# A nanobody interface with ribosomal protein bS20

The target is bS20, a protein of the small ribosomal subunit of Bartonella quintana. The site considered here is largely helical and combines hydrophobic side chains with many charged ones, most of them basic.

Target sequence: MANTPSAQKAVRKVAARTQINRARRSRVRAFMRKFYDALAGGDKVSAEVAFKNFEPEIMRAVSKGVFHKNTAARKVSRLAKRLKALSV

Starting nanobody: QVQLQESGGGLVQPGGSLRLSCAASGFSSDDFSLSWVRQAPGEGREWVSSIYSDDGSTYYADSVKGRFTIARDNVKNTLYLLMDSLKSDDTAVYYCARFDMDSLEISWGQGTQVTVSS

Numbering is sequential along each chain. At the start, the binder's CDR1 and CDR2 loops face target R29, R33 and D37, its framework lies around target A40, and CDR3 reaches from target Y36 to K75, R78, L79 and R82.

All structures and binding outcomes here are computed rather than measured. Mutations are always in the binder, and each mutant is built on and compared with the reference, the best design so far. Only a mutant predicted to improve on it is carried forward.

## The polar contacts of the loops

S50->G/Y59->L replaces two CDR2 residues that hydrogen-bond to target D37 and R33, respectively. Binding holds steady, per the model, and the reference stays. Neither new residue keeps a stable contact, while the binder's L104 backbone gains a hydrogen bond to target Y36. The lost bonds seem dispensable or compensated.

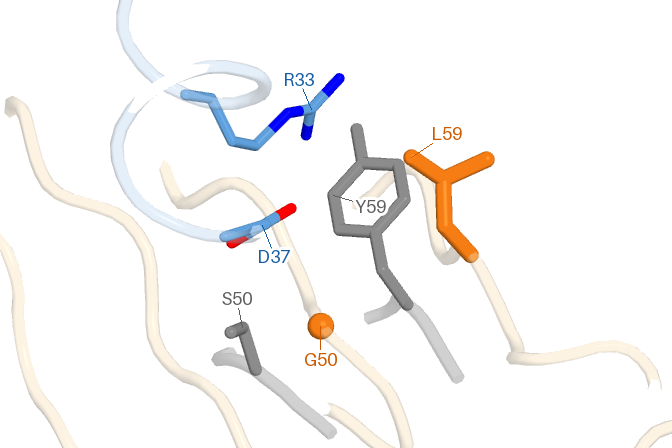
S50->G/Y59->L near target R33 and D37, with old side chains gray, new ones orange and target residues blue. In every panel, a dashed line is a polar contact in that particular model; the text goes by what most predictions agree on, which may be fewer bonds.

D55->E/M101->D/S103->Q/E105->Q alters salt bridges to target R33 and R82 (from D55 and E105), packing against target M32 (M101), and two residues whose backbones bond to target K75 and R78 (M101 and S103). As modelled, it appears to impair binding severely. No reliable pose emerges, though losing both a hydrophobic contact and a charge pair may contribute.

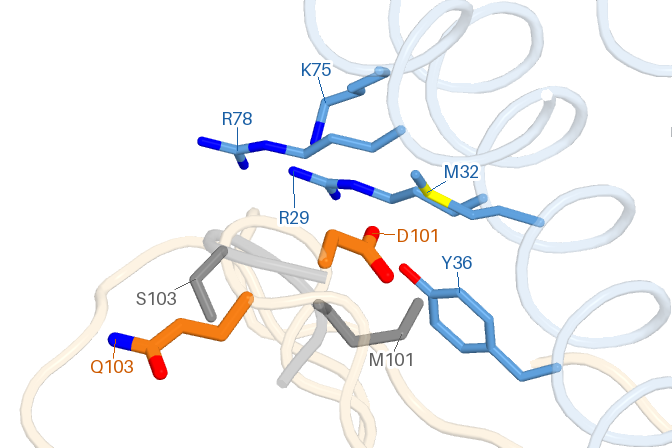
M101->D/S103->Q with target R29, M32, Y36, K75 and R78.

S57->Y/Y59->D/F99->H/E105->R changes two hydrogen-bond partners of target R33, the ring against target Y36, and the acid paired with target R82. As a result, predicted affinity decreases. The geometry is uncertain, but an arginine facing target R82 could be repelled.

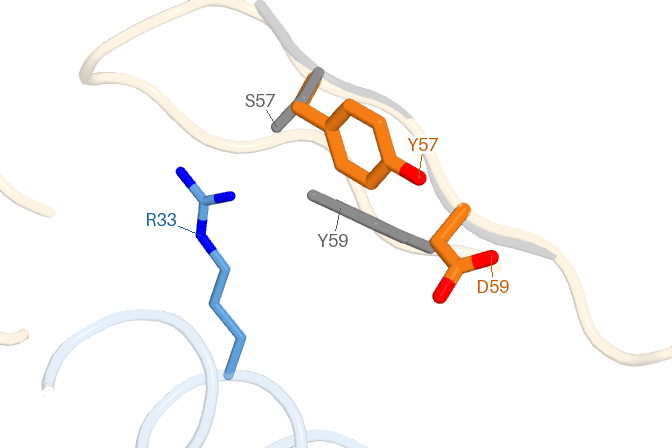
S57->Y/Y59->D beside target R33.

In CDR2, Y52 rests on target R33 and bonds to target D37, while D54 pairs with target R29 and R33. With Y52->F/D54->L, modelled binding drops. The new contacts cannot be assigned; removing hydroxyl and carboxylate together plausibly leaves this charged patch short of polar partners.

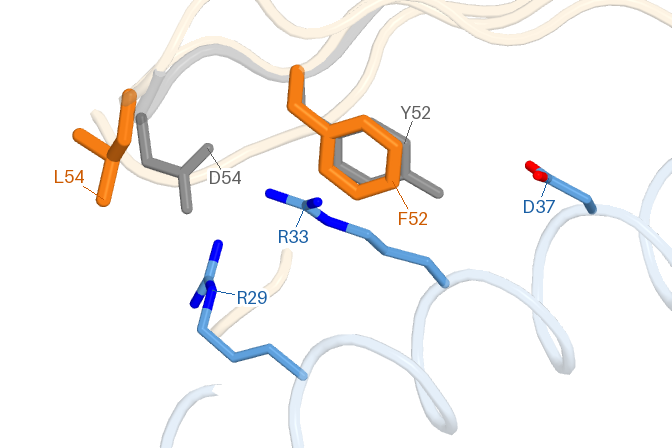
Y52->F/D54->L with target R29, R33 and D37.

D31->W/S57->W replaces the CDR1 salt bridge to target R29 and a CDR2 hydrogen bond to target R33. In the model, it appears to weaken binding greatly. The nanobody is not placed with confidence, perhaps because bulky indoles fit poorly where small polar groups meet arginines.

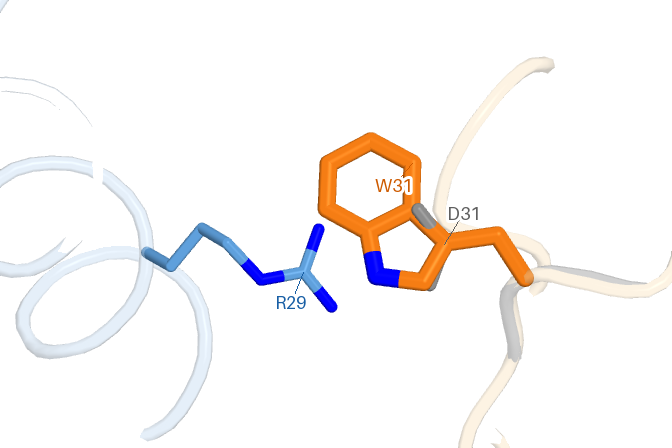
D31->W beside target R29.

## Around target R33, Y36 and D37

Y59->H/F99->I exchanges the tyrosine bonded to target R33 and the CDR3 phenylalanine lying against target Y36. Predicted affinity increases, and this mutant becomes the reference. H59 only grazes target D37, while I99 keeps the contact with target Y36. A branched aliphatic chain may fit that ring better, although neither mutation is tested alone.

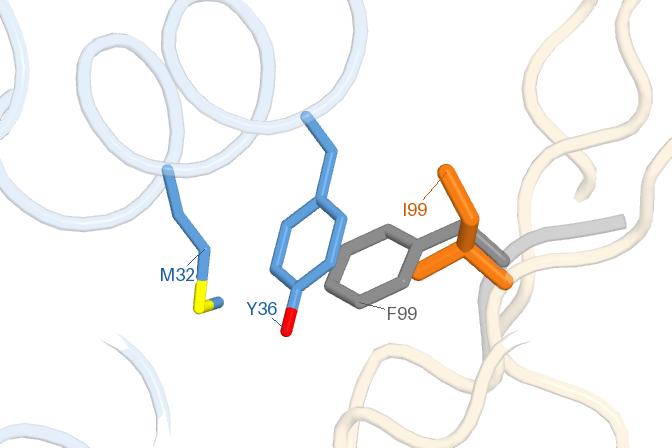
F99->I with target M32 and Y36.

D54->G removes the acid bridging target R29 and R33. Computed binding stays about level, so D54 is retained. Glycine makes no lasting contact, and binder Y52 and D55 lose contacts too, but H59 now packs against and bonds to target R33, which may compensate.

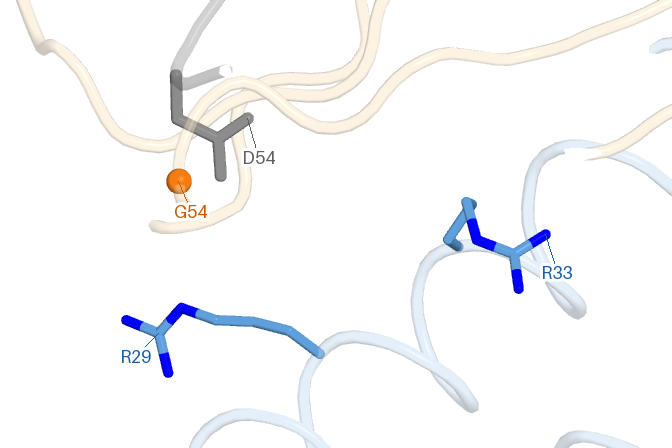
D54->G with target R29 and R33.

S50->I puts a branched hydrocarbon in place of the hydroxyl bonded to target D37. It is predicted to impair binding sharply, and no dependable pose is found. Since glycine is tolerated here in an earlier mutant, crowding is a likelier cause than the missing hydrogen bond.

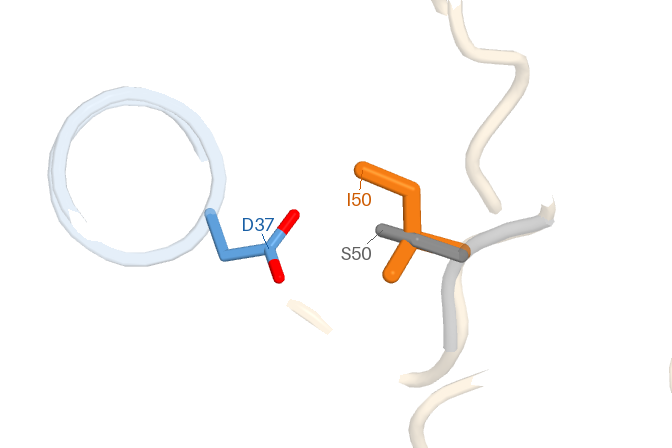
S50->I beside target D37.

D31->W/Y52->D replaces the acid paired with target R29 and the tyrosine touching target R33 and D37. Expected affinity decreases steeply. The arrangement is unresolved, but an aspartate near target D37 could be repelled, and both mutants carrying W31 fare badly.

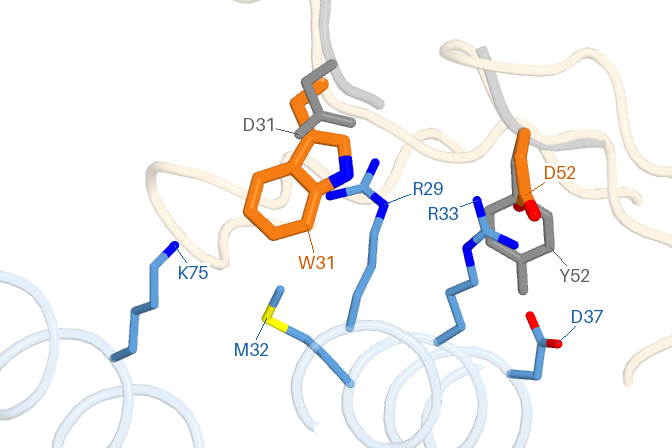
D31->W/Y52->D with target R29, M32, R33, D37 and K75.

Y52->S/M101->W shrinks that same tyrosine and enlarges the CDR3 methionine lying on target M32 and R33. Binding is little changed, per the model, and the reference stands. S52 scarcely reaches target R33, and binder D54 and D55 lose their salt bridges to it. W101 spreads across target R29, M32, R33 and Y36, possibly offsetting those losses.

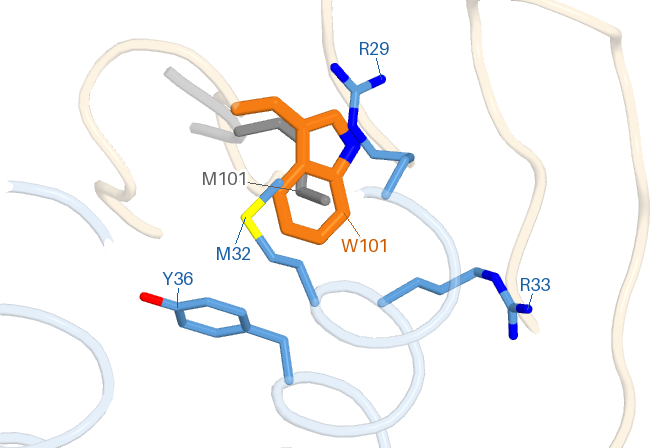
M101->W with target R29, M32, R33 and Y36.

## CDR3, CDR2 and the two basic patches

D102->E lengthens a CDR3 acid that only brushes target K75. As modelled, it appears to enhance binding, and it enters the reference. The pose shifts: E102 makes a backbone hydrogen bond to target R78, and binder V37, Y52 and H59 gain packing on target G41, Y36 and R33, respectively, while binder R45 and D54 lose contacts. The benefit may come from this resettling, since E102 forms no salt bridge.

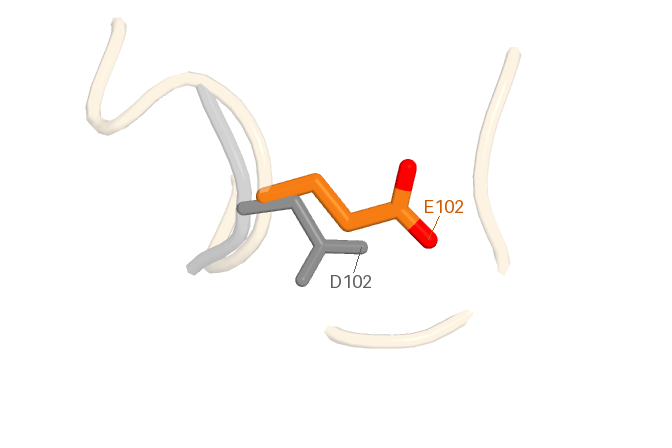
D102->E, with no target residue near enough to be drawn.

H59->Y/M101->S replaces a histidine now touching target R33 and D37 and a methionine now against target Y36. Predicted affinity increases, and both mutations are kept. Y59 packs against and bonds to target R33, S101 adds a backbone hydrogen bond to target Y36, and binder E102 gains salt bridges to target R74 and R78. The smaller residue at 101 may let CDR3 settle closer.

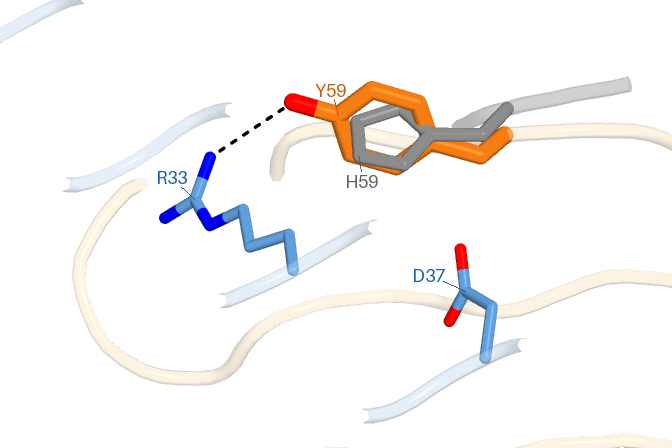
H59->Y with target R33 and D37.

Y52->F/D54->K/Y59->F/S101->G alters three partners of target R33, of which Y52 also bonds to target D37, and the serine against target Y36. Modelled binding drops steeply, leaving no trustworthy pose. Lysine beside target arginines is probably unfavorable, and the lost tyrosine hydroxyls may add to the cost.

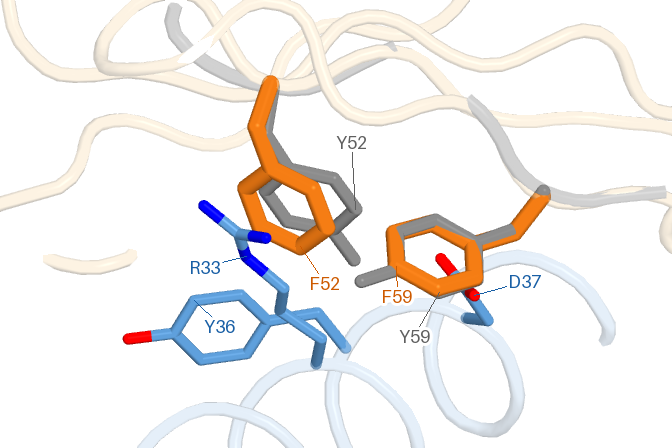
Y52->F/Y59->F with target R33, Y36 and D37.

D55->W replaces a CDR2 acid paired with target R33. The model suggests that it badly impairs binding, and offers no firm placement. Other mutants lose this salt bridge without a net penalty, so the bulk of tryptophan, or its effect on loop shape, may matter more.

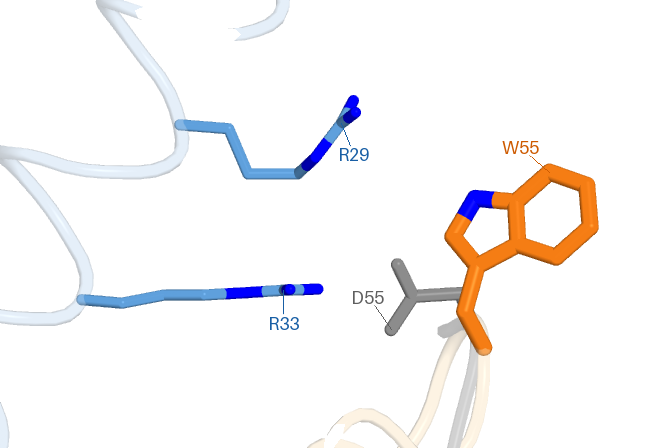
D55->W with target R29 and R33.

S28->T/D54->E/E102->D/L104->V makes conservative changes in all three loops. S28 has no stable contact, D54 pairs with target R33, E102 pairs with target R74 and R78, and L104 lies among target Y36, R78, L79 and R82. Computed affinity increases, making this mutant the reference. E54 bridges both target R29 and R33, D102 keeps target R78, V104 contacts target Y36, L79 and R82, and T28 stays unengaged. The longer reach of E54 may help, but its share cannot be separated.

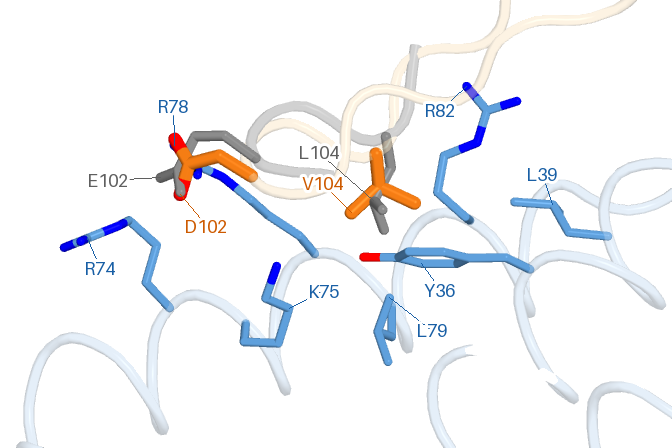
E102->D/L104->V with target Y36, R74, R78, L79 and R82.

E54->G/I99->F removes that double salt bridge and enlarges the residue against target Y36 and L39. Binding falls heavily, per the model, and the pose is uncertain. Both G54 and F99 are accommodated in earlier designs, so the penalty probably reflects their combination or the rearranged interface.

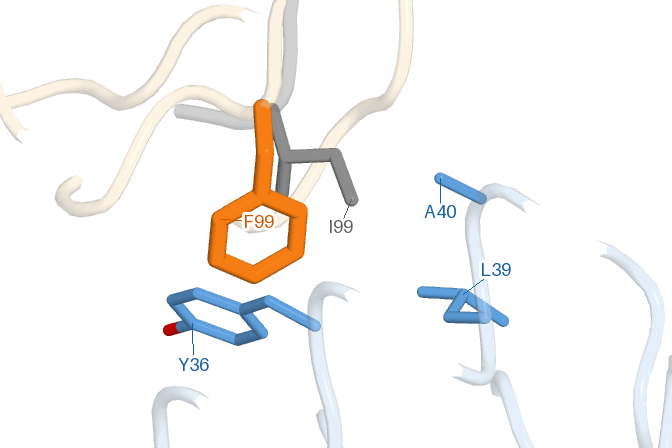
I99->F with target Y36, L39 and A40.

S35->R/S101->L enlarges a CDR1 serine that grazes target D37 and A40 and a CDR3 serine whose backbone bonds to target Y36 and K75. As modelled, it appears to impair binding greatly, with no credible pose to explain why. Position 101 accepts large residues in earlier designs, so crowding by R35 is plausible but unproven.

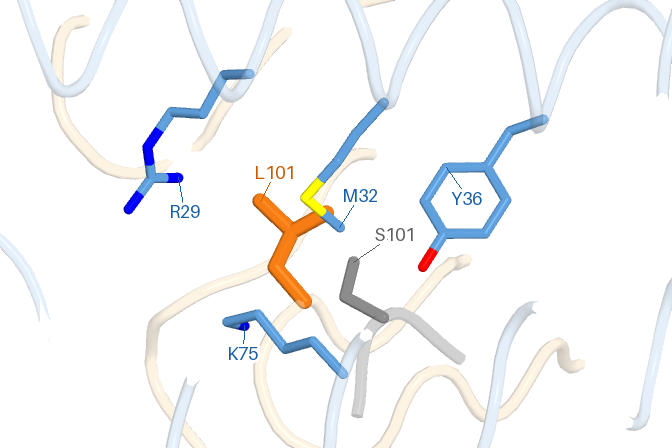
S101->L with target R29, M32, Y36 and K75.

## The interface as a whole

The best design carries S28->T/D54->E/F99->I/M101->S/L104->V, with positions 59 and 102 back at their starting residues. It is predicted to bind far better than the start, with a confidently modelled interface.

Final sequence: QVQLQESGGGLVQPGGSLRLSCAASGFTSDDFSLSWVRQAPGEGREWVSSIYSEDGSTYYADSVKGRFTIARDNVKNTLYLLMDSLKSDDTAVYYCARIDSDSVEISWGQGTQVTVSS

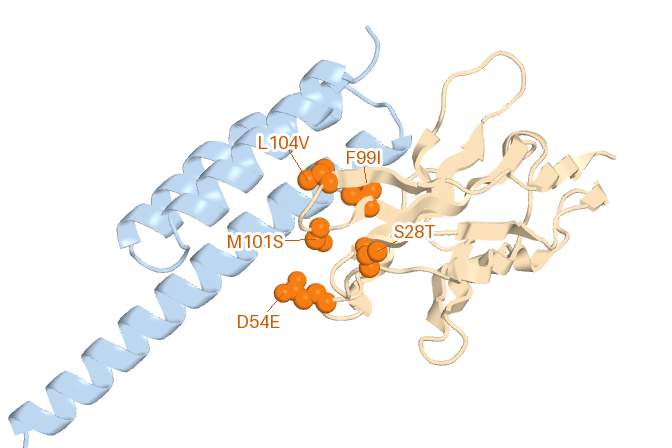
The whole final complex, with the target pale blue, the binder pale orange and side chains that differ from the start as orange spheres.

The predictions favor an acidic, hydroxyl-rich CDR2 facing target R29, R33 and D37: acids at binder positions 54 and 55, tyrosines at 52 and 59, and small polar residues at 50 and 57. In CDR3 they favor aliphatic side chains at 99, 104 and 106 over target Y36, L39 and L79, serine at 101 with its backbone bonded to the target, and an acid at 102 for target R78. Framework V37 and W108 cover target A40, and W47 rests on target D37.

The clearest things to avoid are bulky hydrophobic residues at binder positions 50 and 55. With less certainty, since the mutations come in groups, the predictions also disfavor tryptophan at 31, added positive charge facing this basic surface, and replacing several polar CDR2 groups with hydrophobic ones at once.